Interviewer: What surface of the target does this minibinder cover?

Designer: It covers one face of a helix, plus nearby loops and a short stretch of strand, on cytidine deaminase from a Clostridiales bacterium. The patch mixes charged and hydrophobic side chains. All structures and changes in binding here come from computation, not measurement.

Interviewer: The target sequence is: MKLTKQDEELIEIAREVVLKNSDIYNDPSMHVGCAVRAKSGKVYIGVNLKTSHSVCAEQVAIGQAYACGERALDSIVAVKMDKEGKTRVVSPCGLCRYIFEKFGLNLNVVVEDIENKKILKVSSDKLLPYPYKREDKLNK

The starting binder, our first lead, is: NMQRRVRRKLRKFMLFMLDKGNEKFRKVVLKLLRFADKDDDKKFKKIEKILEKYEKKYGDSVEGLDELAKKLKKVIQ

Co-folded model of the target and the binder:
Amino acid sequence: MKLTKQDEELIEIAREVVLKNSDIYNDPSMHVGCAVRAKSGKVYIGVNLKTSHSVCAEQVAIGQAYACGERALDSIVAVKMDKEGKTRVVSPCGLCRYIFEKFGLNLNVVVEDIENKKILKVSSDKLLPYPYKREDKLNK
Amino acid sequence: NMQRRVRRKLRKFMLFMLDKGNEKFRKVVLKLLRFADKDDDKKFKKIEKILEKYEKKYGDSVEGLDELAKKLKKVIQ
């Protein structure tokens, strides 16, 4: 899928989030910013919380959207700032891909194509093929 | 490393523009942030000189912020 102007705006919002909330030069614990657009058109934001059990920026942004009453999401992007102060669109980690699939979020996800040095938009259902399903219970 | 030093200084001014200069500077800040992802030594050196002159002349004042934005935008075009 091609990026729209709305997608480019979403990337810029995520880039601003990481600019405002990253202290990359002293404490890079919040070095990823995320923006999620709901079907309502409203945008919600998040930063990662880096610990031994880190919380991804995507989880924070999605959680904010739902806490504010949104029920349908449209598109999401995360931007990382490195130790040199450079920003980059980053693809979601495996946990976030599982969250998208498990809760049937049906998101348009902005991802990086490292090999071709470009940014793409893909449906979240294509980011975790053959997902684990836990529907059986153990018979005792 | 010179680029890392200039990115750090530029970040401080970008945050200053967003805080003190109101919403009109948001587009310039985003252009500067995207430019800072590049490895252009010549432009980084020009940016550093502009930032140092602004800081020396205006300190913490919002005066000259429009002039600063115009000069920086011209360097990165």

The first round makes two binder replacements, p.Arg4Tyr and p.Leu30Ile. What happens?

Designer: Arg4 lies against target Tyr25 and Glu84 and hydrogen-bonds to the Lys83 backbone, while Leu30 grazes target Glu12 and Glu16. Computed binding holds about level, so the lead stays. Tyr4 keeps only Tyr25, and Ile30 settles against Glu12, so losses and gains may offset each other.

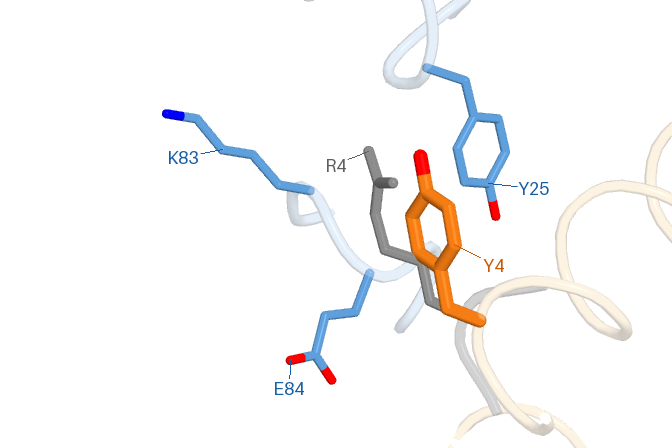
Binder p.Arg4Tyr is shown near target Tyr25, Lys83 and Glu84, with the old side chain gray, the new one orange and target residues blue. Only one of the repeated predictions is pictured each time, with dashes for its possible hydrogen bonds; the discussion ignores those that don't recur across predictions.

Interviewer: What about p.Arg7Lys with p.Arg11Thr?

Designer: Arg7 rests on target Gly85 and Lys86. Arg11 touches target Leu19 and hydrogen-bonds to the Ser22 backbone. The calculation strongly disfavors the pair and gives no reliable pose. Arginine's reach and hydrogen bonding probably matter at one or both positions.

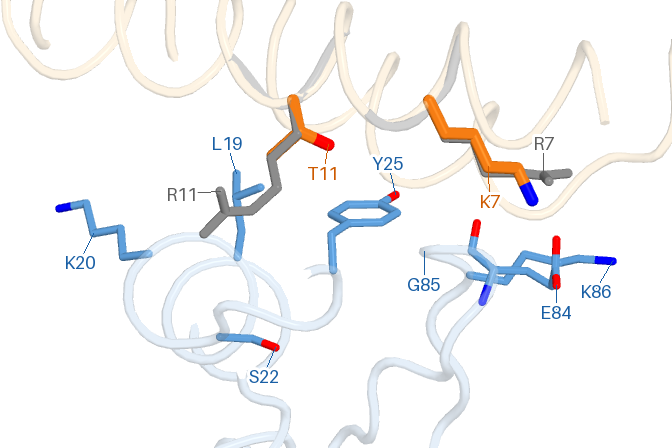
Replacements p.Arg7Lys and p.Arg11Thr are overlaid on the earlier pose near target Leu19, Ser22, Gly85 and Lys86.

Interviewer: And p.Arg8Gln with p.Leu15Val?

Designer: Arg8 leans on target Tyr25, and Leu15 on target Leu19 and Lys20. The pair is predicted to be harmless, but isn't carried forward. Gln8 keeps Tyr25 and adds a backbone hydrogen bond to it. Val15 loses Lys20, while binder Leu18 picks up target Glu16, apparently an even trade.

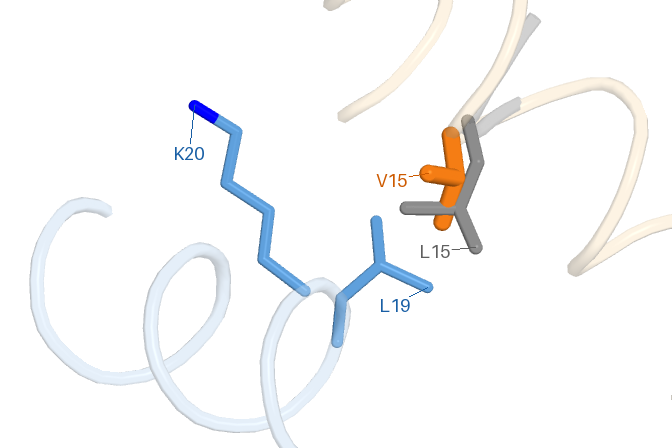
Binder p.Leu15Val appears beside target Leu19 and Lys20.

Interviewer: How do p.Leu30Val and p.Leu33Tyr fare?

Designer: Leu30 has only its glancing contacts, whereas Leu33 nestles among target Arg15, Leu19 and Thr87. Computed binding goes down, and the binder's placement becomes uncertain. Tyrosine may be too bulky for that niche, though the valine could contribute.

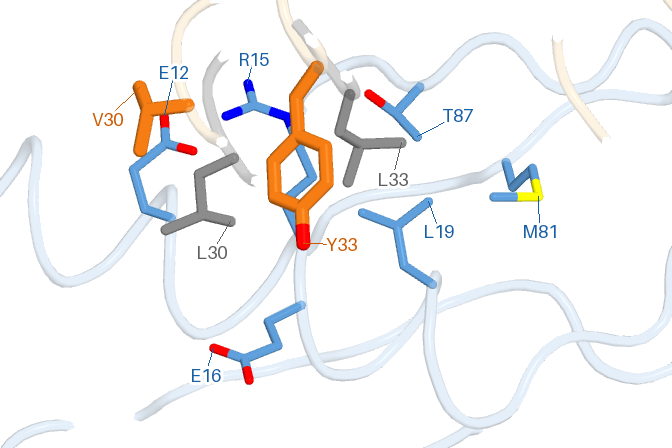
Replacements p.Leu30Val and p.Leu33Tyr appear with target Glu12, Arg15, Glu16, Leu19 and Thr87.

Interviewer: What comes of p.Arg8Ala plus p.Ala36Trp?

Designer: Arg8 touches target Tyr25, and Ala36 just brushes target Lys86. Together they are predicted to be very harmful, leaving no dependable pose. Tryptophan might crowd the interface, alanine might give up useful packing, or both.

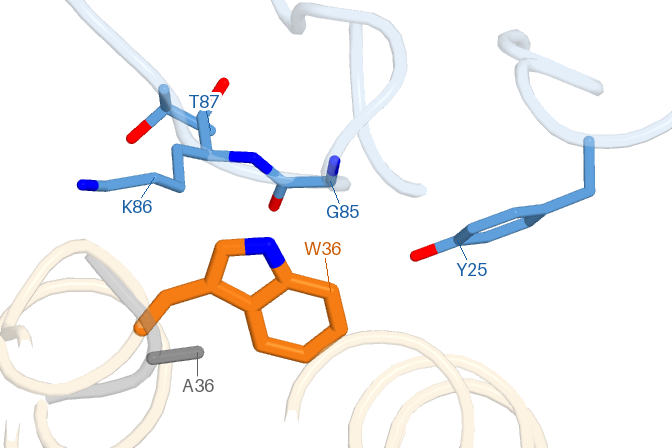
Binder p.Ala36Trp is overlaid on the earlier pose near target Gly85, Lys86 and Thr87.

Interviewer: The next round tries p.Asp37Trp alone. What does the aspartate do?

Designer: From the binder's second helix, it contacts target Lys86 and hydrogen-bonds to both the backbone and side chain of target Thr87. Computed binding drops sharply with the replacement. No trustworthy pose emerges, but a large indole presumably cannot stand in for a compact hydrogen-bond acceptor.

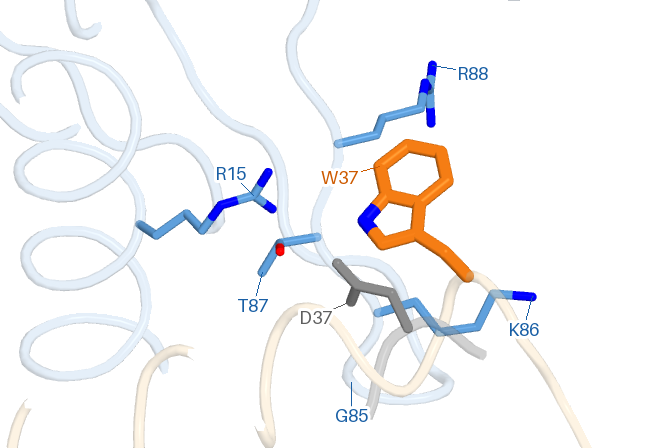
Binder p.Asp37Trp is shown with target Arg15, Lys86 and Thr87.

Interviewer: And p.Asp37His at the same position?

Designer: The same bonds to target Thr87 are at stake. This too is heavily disfavored, with no clear placement. Histidine can hydrogen-bond, so polarity alone seems insufficient, and aspartate's charge or geometry probably matters.

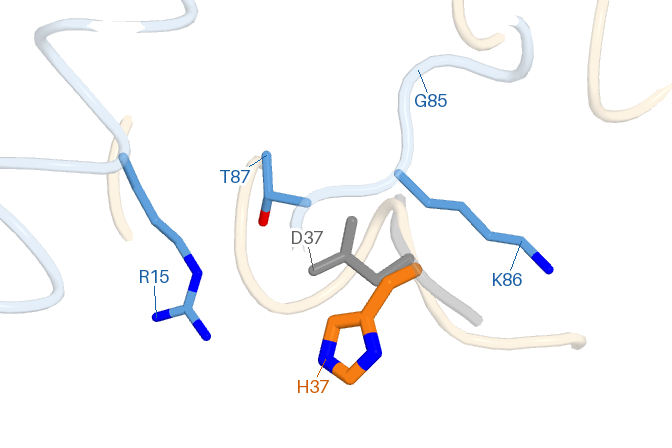
Binder p.Asp37His is shown with target Arg15, Lys86 and Thr87.

Interviewer: What does p.Leu15Phe do?

Designer: Leu15, on the first helix, sits against target Leu19 and Lys20. The replacement is predicted to be harmful, and its contacts are uncertain. Since valine is tolerated alongside p.Arg8Gln, the trouble may be the bulk of the rigid ring.

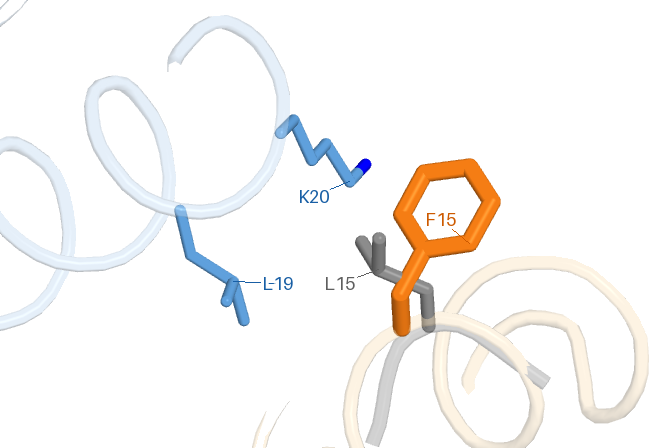
Binder p.Leu15Phe appears beside target Leu19 and Lys20.

Interviewer: How about p.Ile47Leu?

Designer: Ile47 belongs to the third helix and has no consistent contact with the target. Computed binding goes up, and this becomes the current lead. Leucine has no consistent contact either, so the interface doesn't explain the gain. An effect on the binder's own packing is possible.

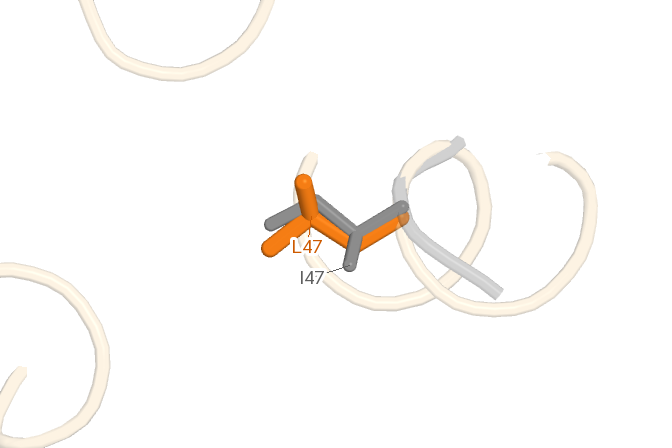
Binder p.Ile47Leu is shown with no target residue close enough to draw.

Interviewer: On that background, what about p.Arg8Phe and p.Ala36Leu?

Designer: Arg8 still meets target Tyr25, and Ala36 skims target Lys86. The calculation disfavors the pair. Both new residues keep those contacts, and binder Leu18 gains target Glu16. However, binder Arg4, Leu30 and Leu33 lose target Tyr25, Glu16 and Thr87, respectively, suggesting a shift that loosens packing elsewhere.

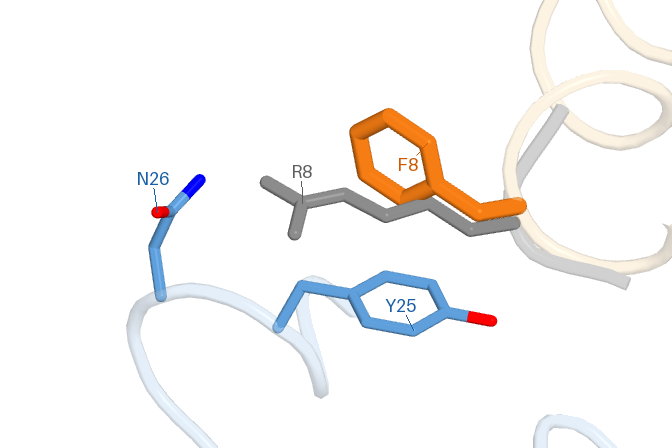
Binder p.Arg8Phe appears near target Tyr25 and Asn26.

Interviewer: What follows from p.Asp37Val with p.Asp39Ala?

Designer: In the current lead, Asp37 bonds to target Thr87 and also forms a salt bridge with target Arg15. Asp39, in a loop, pairs with target Lys86. Computed binding falls steeply, and no pose is convincing. Removing both acids probably leaves this basic patch without partners.

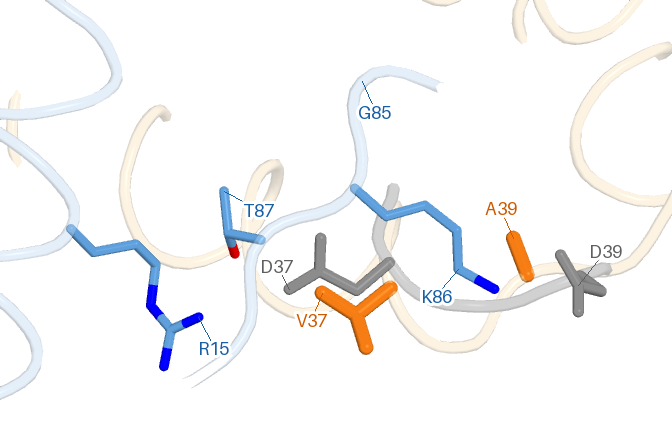
Replacements p.Asp37Val and p.Asp39Ala are overlaid on the earlier pose near target Arg15, Lys86 and Thr87.

Interviewer: And p.Arg34Tyr?

Designer: Arg34 lies against target Glu12 and the similarly charged target Arg15. Predicted binding is essentially unchanged, so the current lead stands. Tyr34 only grazes Arg15, and some packing rearranges elsewhere. Relief from charge repulsion may balance the lost contact.

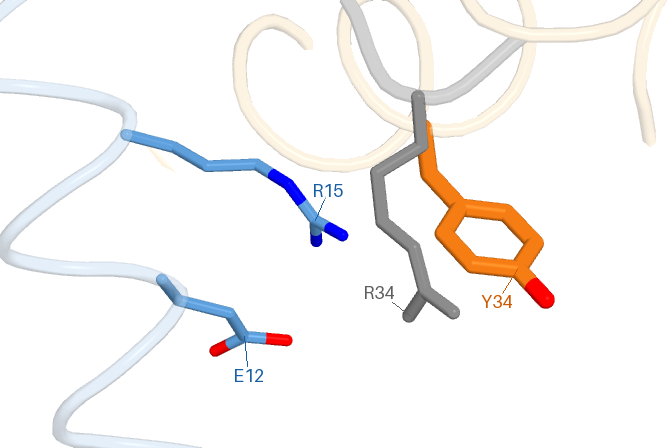
Binder p.Arg34Tyr is shown beside target Glu12 and Arg15.

Interviewer: How does p.Leu33Asn do together with p.Asp39Trp?

Designer: Leu33 fits among target Arg15, Leu19 and Thr87, and Asp39 bridges to target Lys86. The combination is predicted to be severely harmful. Without a reliable pose, I can only infer a cost from lost hydrophobic packing, the lost salt bridge, or both.

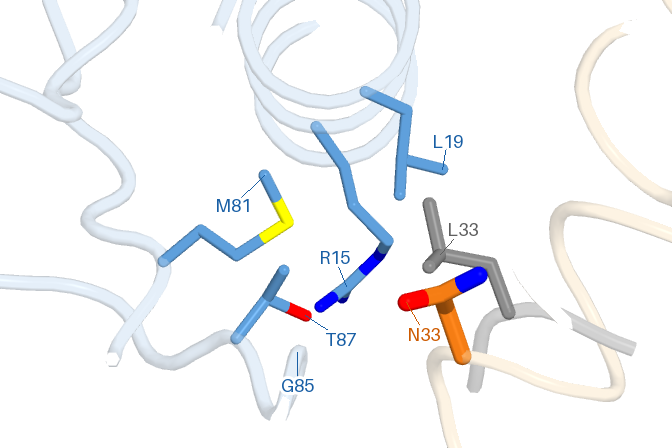
Binder p.Leu33Asn appears among target Arg15, Leu19 and Thr87.

Interviewer: What about p.Arg4Met and p.Arg7Trp?

Designer: Between them, these arginines cover the target stretch from Lys83 to Lys86. Computed binding goes far down, and the new contacts can't be assigned. Position 4 accepts tyrosine in the first round, which casts suspicion on Trp7, although this pair cannot settle that.

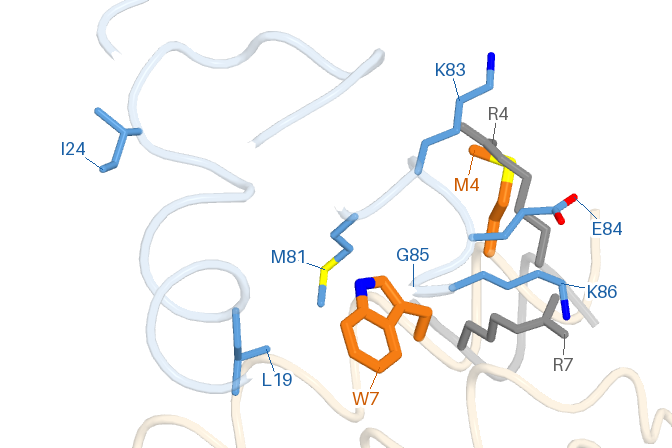
Replacements p.Arg4Met and p.Arg7Trp appear with target Lys83, Glu84, Gly85 and Lys86.

Interviewer: Next come p.Met14Ala and p.Leu18Phe. Where do they sit?

Designer: Both are on the first helix, with Met14 against target Leu19 and Leu18 against target Lys20. The calculation strongly disfavors them and finds no settled pose. Alanine could leave a gap, or phenylalanine could crowd the target helix.

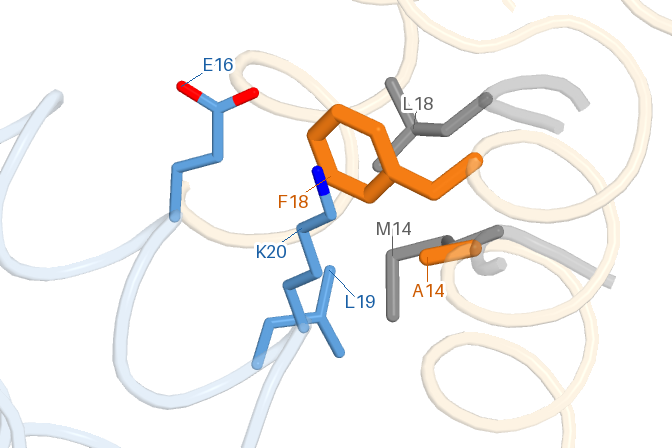
Replacements p.Met14Ala and p.Leu18Phe are shown with target Glu16, Leu19 and Lys20.

Interviewer: And if p.Leu18Phe comes with p.Met14Ile?

Designer: The same contacts with target Leu19 and Lys20 are involved. Computed binding again plunges, with the placement unresolved. The shared phenylalanine is a suspect, but position 14 might equally need methionine's long, flexible chain.

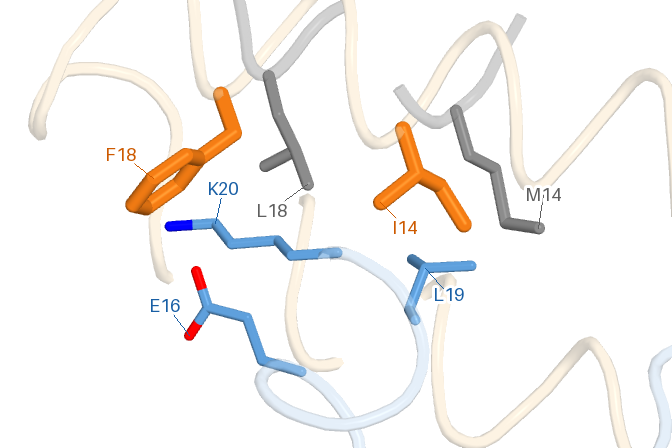
Replacements p.Met14Ile and p.Leu18Phe are shown with target Glu16, Leu19 and Lys20.

Interviewer: What do p.Asn1Ser and p.Met2Phe do?

Designer: Asn1 scarcely reaches target Glu84, and Met2 has no lasting target contact. The pair is predicted to be helpful, and both join the current lead. Ser1 hydrogen-bonds to Glu84, while Phe2 still finds no steady partner. The new bond may secure the binder's tip, though neither replacement can take sole credit.

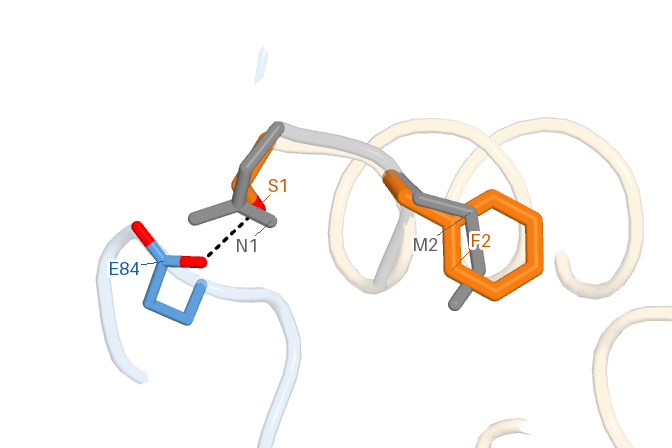
Replacements p.Asn1Ser and p.Met2Phe appear with target Glu84.

Interviewer: How does p.Arg7Gln fare on its own?

Designer: Arg7 now hydrogen-bonds to the backbone of target Glu84, besides resting on Gly85 and the positively charged Lys86. The replacement is strongly disfavored, and no credible pose results. Glutamine would remove the like-charge pairing, so arginine's reach and bonding seem to outweigh any repulsion. That also fits the variants carrying lysine or tryptophan here.

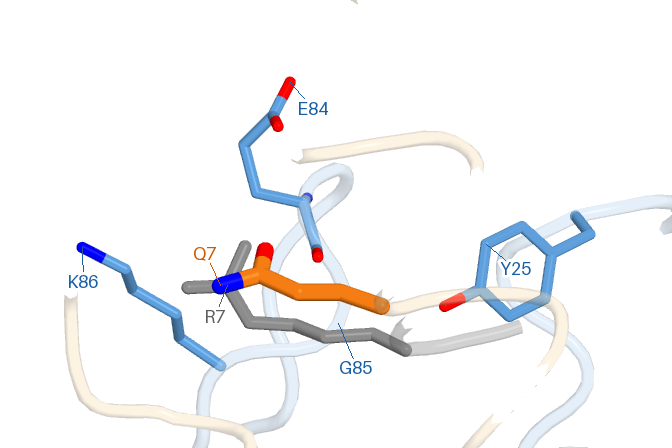
Binder p.Arg7Gln is overlaid on the earlier pose near target Glu84, Gly85 and Lys86.

Interviewer: And p.Leu30Arg?

Designer: Leu30, on the second helix, now rests against target Glu16. Computed binding rises, making this the current lead. Arg30 forms salt bridges with target Glu9 and Glu16 and lies along Glu12. A long, positive side chain probably suits this acidic stripe in a way leucine, isoleucine and valine cannot.

Elsewhere, binder Arg8 trades a backbone hydrogen bond with target Tyr25 for a bond to Asn26. Binder Arg11 gains one to the target's Leu19 backbone, and binder Arg26 presses against target Glu16.

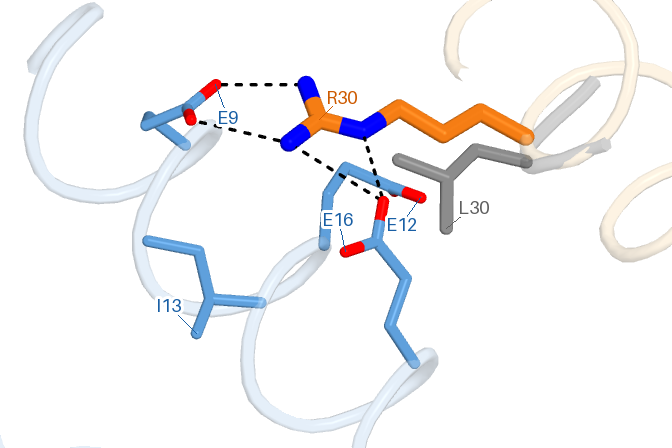
Binder p.Leu30Arg is shown with target Glu9, Glu12, Ile13 and Glu16.

Interviewer: Which design comes out best overall?

Designer: The one carrying p.Ile47Leu, p.Asn1Ser, p.Met2Phe and p.Leu30Arg. Its predicted binding is far better than the starting design's, with moderate confidence in the modelled interface.

Its sequence is: SFQRRVRRKLRKFMLFMLDKGNEKFRKVVRKLLRFADKDDDKKFKKLEKILEKYEKKYGDSVEGLDELAKKLKKVIQ

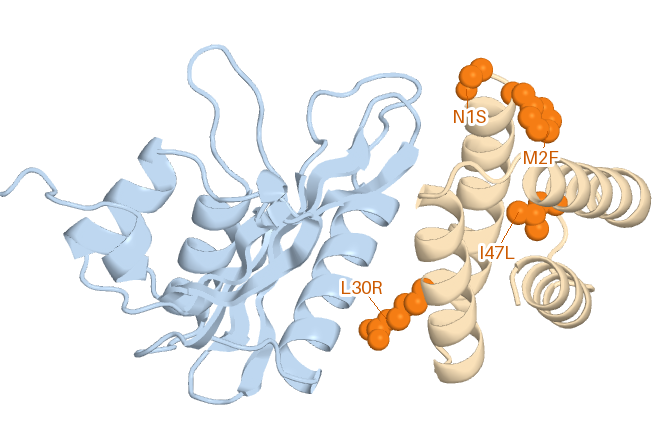
The whole final complex shows the target in pale blue and the binder in pale orange, with side chains that differ from the start as orange spheres.

Interviewer: So what does this target want from a binder?

Designer: The predictions favor aliphatic packing surrounded by well-placed charges. Binder Met14, Leu15, Leu18 and Leu33 cover the area around target Leu19 and Lys20. Arginines at binder positions 26 and 30 meet the target helix's glutamates, while Arg7 and Arg11 reach the target's backbone. Binder Asp37 engages target Arg15 and Thr87, and Asp39 pairs with target Lys86. Single replacements give the clearest support for Arg7, Arg30 and Asp37.

The calculation also favors Ser1 with Phe2, and Leu47 away from the interface. Positions 4, 8 and 34 allow some variation. It argues against swapping out Arg7 or Asp37 and against putting a ring at position 15. On the less certain evidence of paired replacements, it also discourages aromatics at 18 or 33, a small polar residue at 33, shorter side chains at 11 or 14, and extra bulk at 36.